Student: The target is a core-binding (CB) domain-containing protein from Eubacteriales: MYEKYFNKLREECLIRNRSSRTADTYINNIRHFMKWTGYKSMEDLSLQDARSFILEKRNSGLSSATCNFYNSSICFLYKHILHIP

The starting design is a 67-residue minibinder: SKTREALDAVKDAMAIAMDRINKLEDADDSPKSKKAVKALDGLMGKLGDAKQAAIAALGLTDEEVPQ

Predicted complex (target, then binder):
Amino acid sequence: MYEKYFNKLREECLIRNRSSRTADTYINNIRHFMKWTGYKSMEDLSLQDARSFILEKRNSGLSSATCNFYNSSICFLYKHILHIP
Amino acid sequence: SKTREALDAVKDAMAIAMDRINKLEDADDSPKSKKAVKALDGLMGKLGDAKQAAIAALGLTDEEVPQ
């Protein structure tokens, strides 16, 4: 289950002075992303998974603002929680 | 600053809209859900534009913009 990663994400948001709503929204975006991956373990995520997800959202006609919000959430996970460059 | 607080409010509104988009897309592909997603996505675009316009008009640096 993903809860240990989401707990660490909440802590990282607090350290960086981000609101609790920001943390909750990041987690919701990441849950949506993980569902898209077919519920991969966090350890199996790749940069291509993130790129393909964002491309699919852009191709579905979602606005740049919406796609950027998804991208910010996923980049936060990868950089600060999973430590993927 | 009052400008930073206003930008935080815009960011929170965008966060609320995103939460609704995710819930609708996870639920089903019904015509009602697709129409609602399109409306919320339009709102995301407008809030993003307003945020960027305010940042530019006030000459804020990346450090002055919330998060």

Where do they meet?

Tutor: On a mostly helical surface. The binder's first helix runs from target Arg21 past Phe69 and Tyr70 to His32 and Lys35, while its second meets the stretch around target Ser63. Every structure and outcome we discuss is a computed prediction, not a measurement.

Student: Does valine in place of binder Asp26, with tyrosine in place of Met44, reduce binding?

Tutor: Yes, predicted binding falls sharply. Asp26 paired with target Lys35, and Met44 lay against target Ala65 and Phe69. The variant has no reliable placement, and neither change can be singled out. We keep only improvements, so the starting design stays.

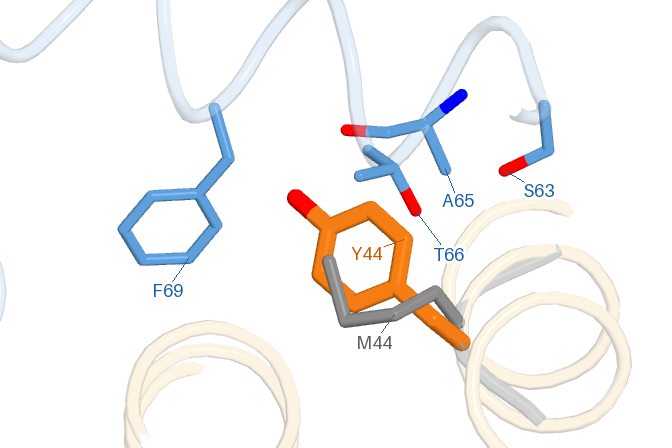
Tyrosine in place of Met44, overlaid on the earlier pose near target Ala65 and Phe69, with the old side chain gray, the new orange and target residues blue. Each close-up shows one of several predicted models, with close polar atoms joined by dashes; the text counts only contacts that most of the models share.

Student: Is asparagine in place of Asp19 a gain-of-affinity change?

Tutor: No, it greatly reduces predicted affinity. This first-helix aspartate hydrogen-bonded to target Thr25 and Asn28, which asparagine only grazes. Those bonds probably matter, and a similar shape is not enough to preserve them.

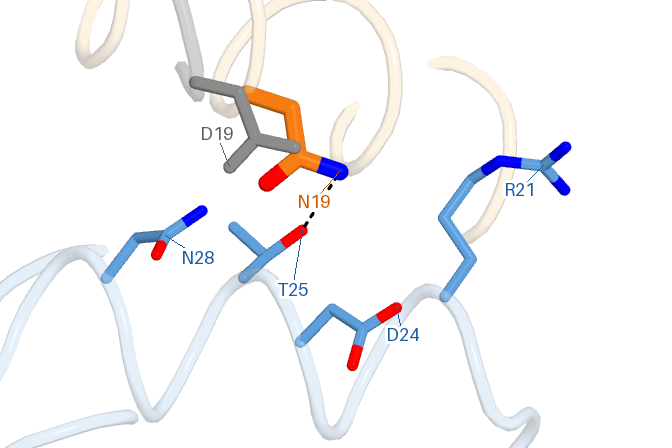
Asparagine in place of Asp19, near target Thr25 and Asn28.

Student: Gain, loss or no change from glutamine in place of Lys11?

Tutor: Essentially no change is predicted, so lysine stays. From the first helix it brushes target Thr22, while glutamine brushes target Phe69, suggesting a peripheral position.

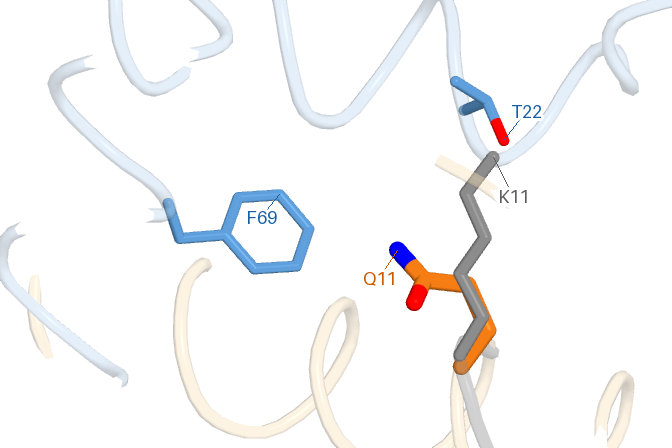
Glutamine in place of Lys11, near target Thr22 and Phe69.

Student: Does histidine in place of Met18, with methionine in place of Val37, reduce binding?

Tutor: Yes, modelled binding drops steeply. His18 still meets target Phe69 and Tyr70 and bonds to Asn29, but leaves Thr66. Met37, on the second helix, makes no lasting contact, and binder Asp26 loses hydrogen bonds. Flexible, nonpolar methionine may suit that aromatic patch better than histidine, though this round cannot separate the changes.

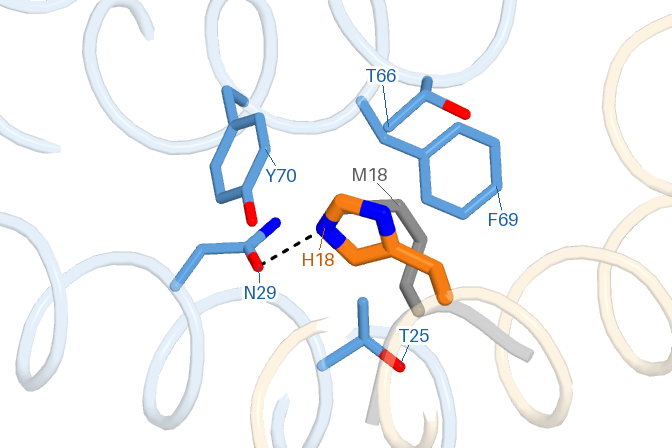
Histidine in place of Met18, near target Asn29, Phe69 and Tyr70.

Student: Does affinity improve with histidine in place of Asp41 and glutamine in place of Met44?

Tutor: No, predicted affinity is far lower, and the binder's position becomes uncertain. Both changes lie on the second helix, where Asp41 hydrogen-bonded to target Ser63, including its backbone, and to Thr66. A carboxylate suits such hydrogen-bond donors, but either change could be responsible.

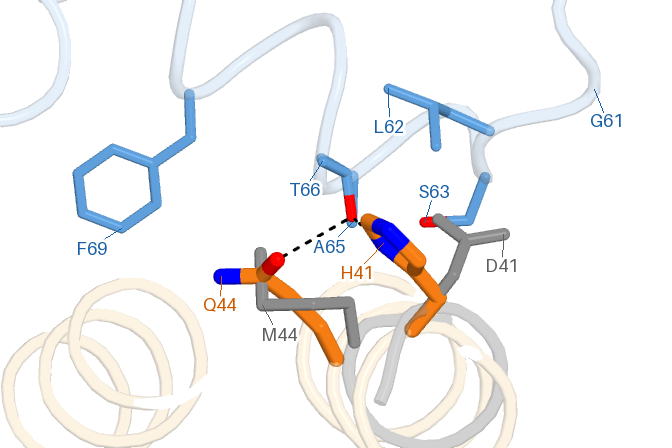
Histidine in place of Asp41 and glutamine in place of Met44, near target Ser63, Thr66 and Phe69.

Student: Gain, loss or no change from tyrosine in place of Asn22?

Tutor: A large predicted loss. From the first helix, Asn22 hydrogen-bonded to target Asn29 and Tyr70. Tyrosine only rests against target Asn28 and His32, and binder Glu25 and Asp26 lose their bonds to that histidine. The ring is probably too bulky here.

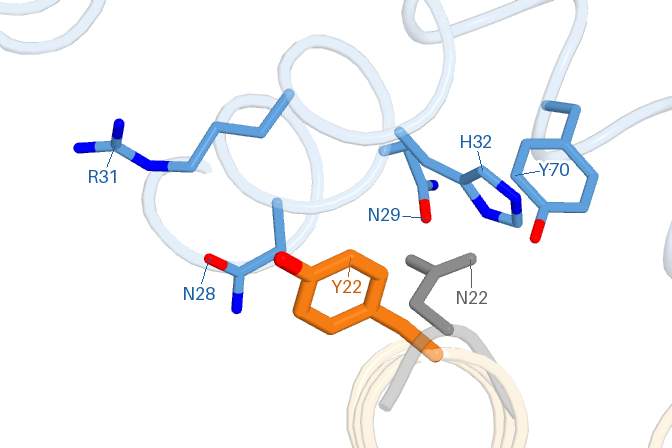
Tyrosine in place of Asn22, near target Asn28, Asn29 and His32.

Student: Does threonine in place of Met44 reduce binding?

Tutor: Yes, it reduces predicted binding. Threonine touches target Ala65 and Thr66 but not Phe69, apparently lacking methionine's long nonpolar reach.

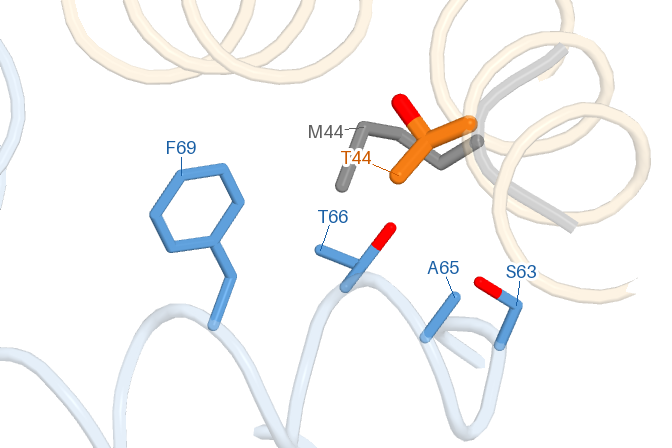
Threonine in place of Met44, near target Ala65, Thr66 and Phe69.

Student: Is arginine in place of Asn22 a gain-of-affinity change?

Tutor: No, computed affinity falls. Arginine keeps the hydrogen bond to target Asn29 but not to Tyr70, and binder Asp19 loses its bond to target Asn28. The longer side chain may unsettle its neighbours.

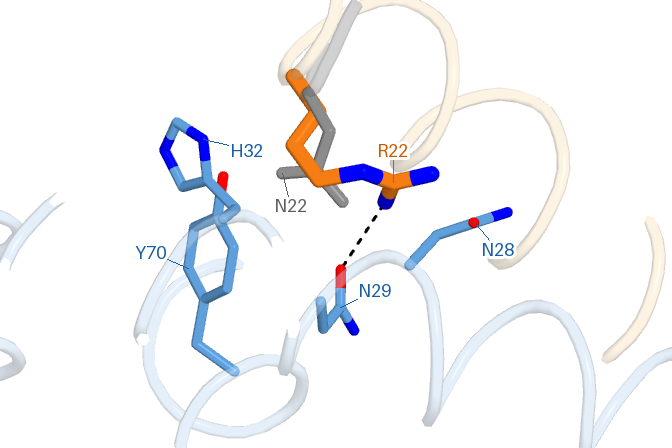
Arginine in place of Asn22, near target Asn29, His32 and Tyr70.

Student: Gain, loss or no change from glutamine in place of Met44 alone?

Tutor: A large predicted loss, with no dependable pose. Glutamine is about as long as methionine but polar, which suggests that target Ala65 and Phe69 need a hydrophobic partner.

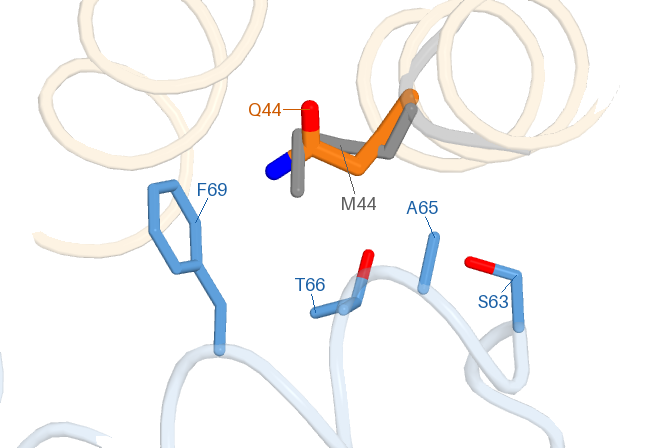
Glutamine in place of Met44, near target Ala65 and Phe69.

Student: Does leucine in place of Asp41, with tyrosine in place of Gln67, reduce binding?

Tutor: Yes, predicted binding is much weaker, and no clear pose emerges. Leucine's side chain cannot hydrogen-bond to target Ser63 or Thr66. That is a plausible cause, but the change at the binder's tail may contribute.

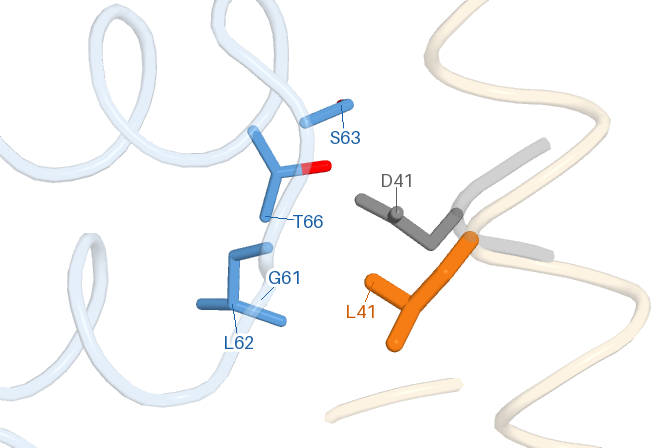
Leucine in place of Asp41, near target Ser63 and Thr66.

Student: Is proline in place of Gln67 a gain-of-affinity change?

Tutor: Yes, predicted affinity improves. Gln67 lay against target Arg18. Proline settles against target Phe69 and Ser72, while binder Pro66 takes over the Arg18 contact. Proline rings often sit well on aromatic rings, which may explain the gain. This becomes the best design so far.

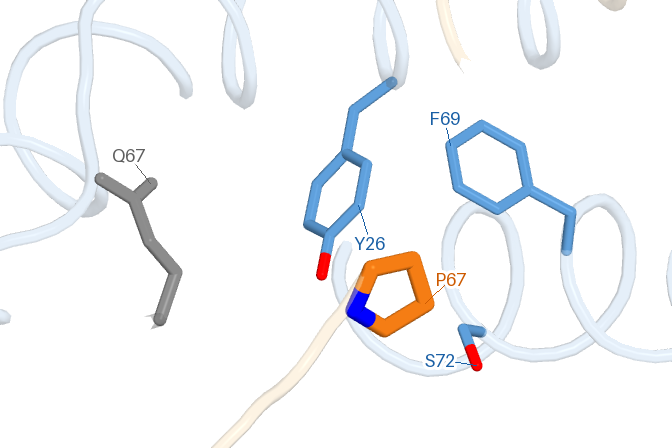
Proline in place of Gln67, with the old binder overlaid on the new pose, near target Tyr26, Phe69 and Ser72.

Student: Gain, loss or no change from tyrosines in place of both Met18 and Asn22?

Tutor: A large predicted loss against the Pro67 design, without a trustworthy pose. Both original residues touched target Tyr70, so the added rings may crowd that area.

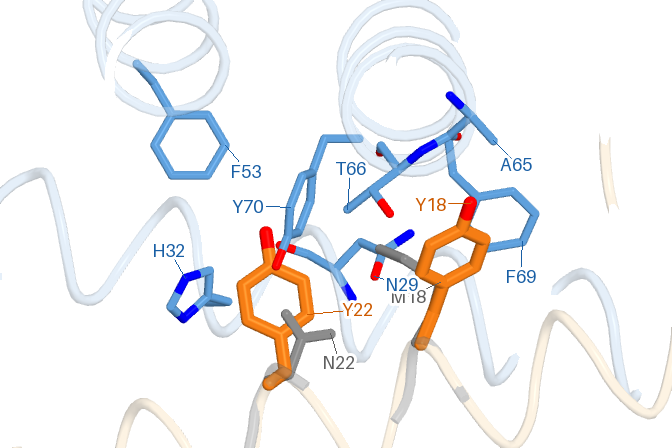
Tyrosines in place of Met18 and Asn22, overlaid on the earlier pose near target His32, Phe69 and Tyr70.

Student: Does tyrosine in place of Asn22 alone reduce binding, now that Pro67 is present?

Tutor: Yes, modelled binding again falls sharply, and the binder cannot be placed reliably. This tyrosine is harmful by itself, so the previous round says little about Tyr18.

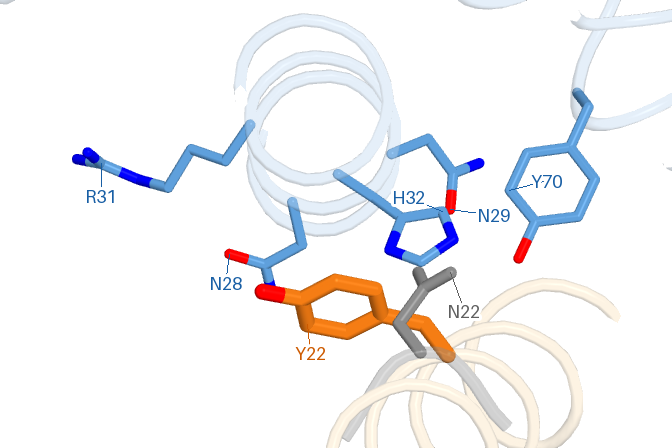
Tyrosine in place of Asn22, near target Asn29, His32 and Tyr70.

Student: Is leucine in place of Glu25 a gain-of-affinity change?

Tutor: Yes, computed affinity improves. This first-helix glutamate had a salt bridge to target Lys57 and a hydrogen bond to His32. Leucine simply leans on that histidine, while binder Ile16 and Asp19 gain contact with target Arg21 and Thr25, respectively. Perhaps the salt bridge did not repay the cost of taking a charge out of water. Leu25 is carried forward with Pro67.

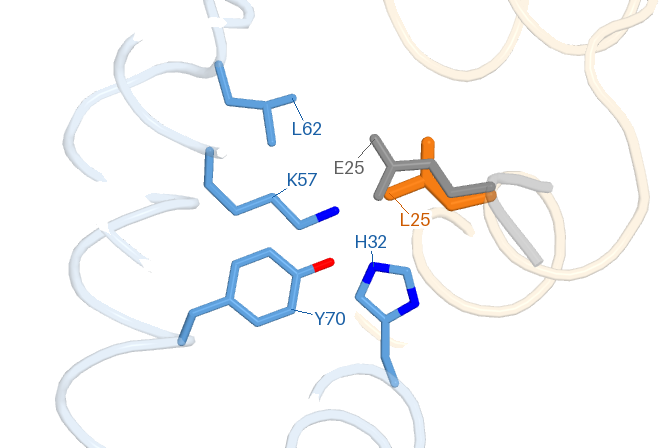
Leucine in place of Glu25, near target His32 and Lys57.

Student: Gain, loss or no change from glutamate in place of Asp41?

Tutor: A large predicted loss. Glutamate keeps the bonds to target Ser63 and Thr66, so local contacts don't explain it. Binder Asp19 loses its hold on target Thr25, hinting that the extra length shifts the binder.

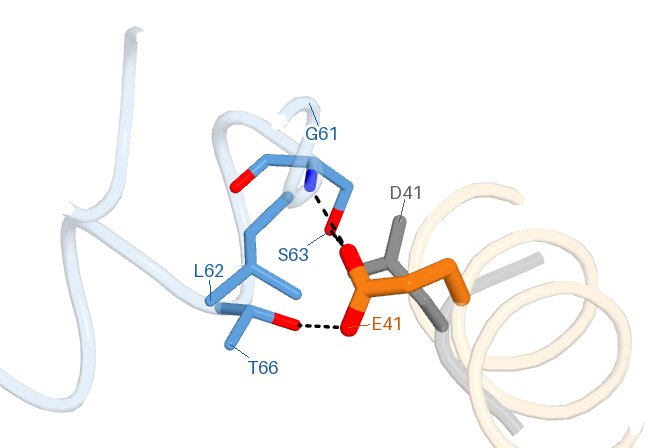
Glutamate in place of Asp41, near target Leu62, Ser63 and Thr66.

Student: Does phenylalanine in place of Leu25 reduce binding?

Tutor: No, predicted binding roughly holds. Phenylalanine also lies against target His32, although binder Asp26 loses hydrogen bonds. Either nonpolar side chain seems acceptable, and leucine stays.

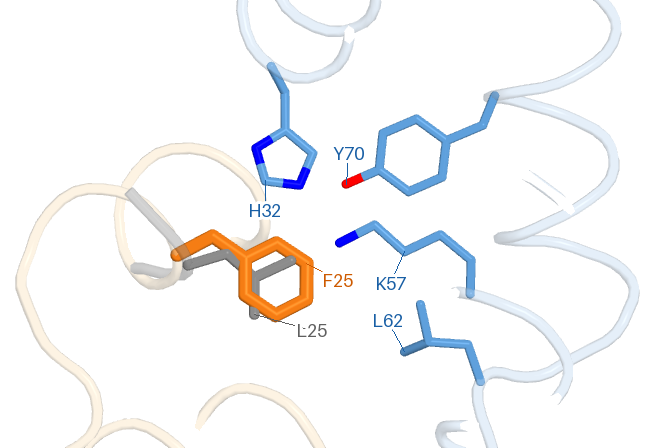
Phenylalanine in place of Leu25, near target His32 and Leu62.

Student: Does affinity improve with threonine in place of Asn22 and asparagine in place of Gly48?

Tutor: Yes, predicted affinity rises. Compact Thr22 keeps the hydrogen bond to target Tyr70, gives up the one to Asn29 and meets His32, from which binder Leu25 eases away. On the second helix, Asn48 sits against target Ala65, which glycine scarcely reached. Either change could be responsible, and both join the best design so far.

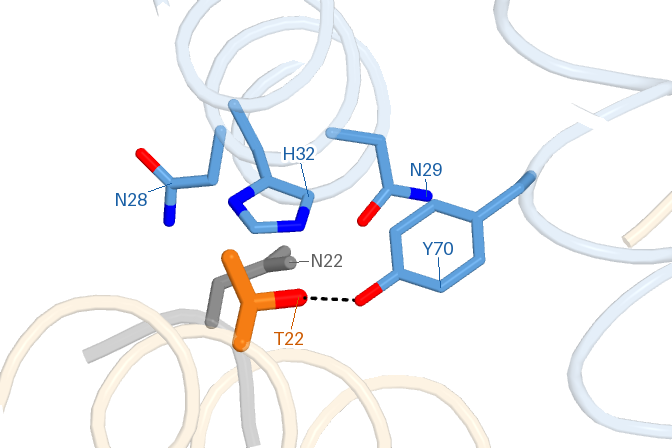
Threonine in place of Asn22, near target Asn29, His32 and Tyr70.

Student: Gain, loss or no change from histidine in place of Asp19?

Tutor: Little change is predicted, so aspartate stays. His19 hydrogen-bonds to target Thr25 and makes a backbone hydrogen bond with Asn28. Since asparagine lost such bonds and fared poorly, they may matter more than the negative charge.

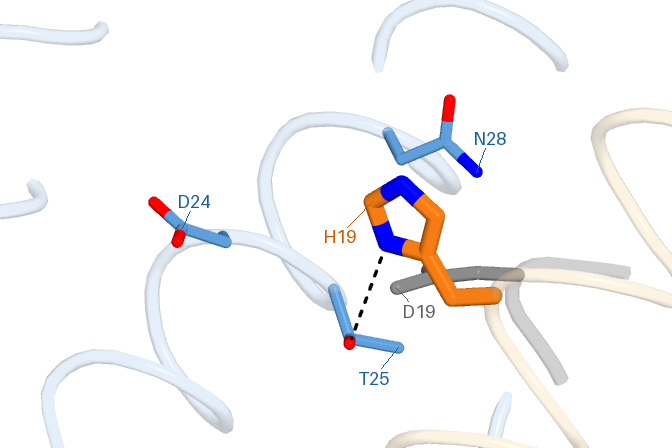
Histidine in place of Asp19, near target Asp24, Thr25 and Asn28.

Student: Does aspartate in place of Leu25 reduce binding?

Tutor: Yes, it greatly reduces predicted binding. Leucine by now only skims the target. Aspartate forms a salt bridge with target Lys57, but binder Ala15 and Asp19 lose contact with target Thr25. As with glutamate, an acid here may compromise the fit further along the helix.

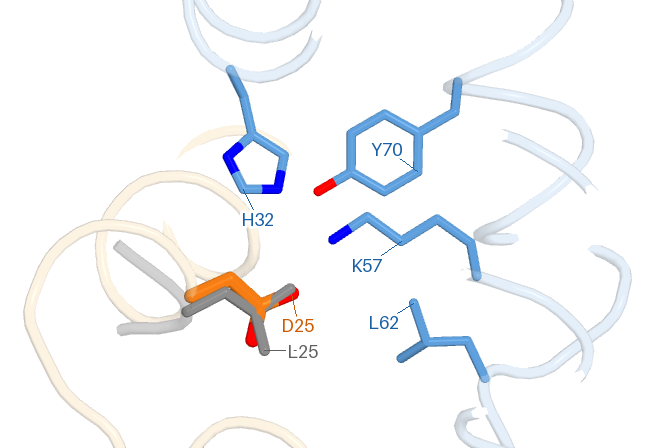
Aspartate in place of Leu25, near target His32 and Lys57.

Student: Which design is best overall?

Tutor: The one carrying Thr22, Leu25, Asn48 and Pro67. It is predicted to bind far better than the start, with a confidently modelled interface. Its sequence is: SKTREALDAVKDAMAIAMDRITKLLDADDSPKSKKAVKALDGLMGKLNDAKQAAIAALGLTDEEVPP

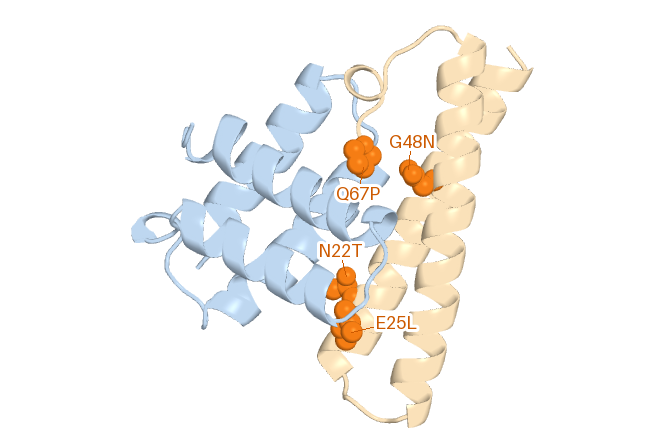
The whole final complex, with the target pale blue, the binder pale orange and side chains that differ from the start as orange spheres.

Student: So what does this target want from a binder?

Tutor: The predictions favor a nonpolar centre surrounded by closely fitted hydrogen bonds. Binder Met18, Met44 and Pro67 gather around target Phe69, with the clearest evidence for the latter two. Position 41 prefers aspartate against target Ser63 and Thr66, and position 19 a residue that bonds to target Thr25 and Asn28. Binder Asp26 pairs with target Lys35, though it is never changed alone.

Near target His32, they favor a compact polar residue at binder position 22 and a nonpolar one at 25, with Thr22 and Asn48 supported only as a pair. They argue against bulk at 22, polar replacements at 44, asparagine at 19, a longer acid at 41 and an acid at 25, even when it makes a salt bridge.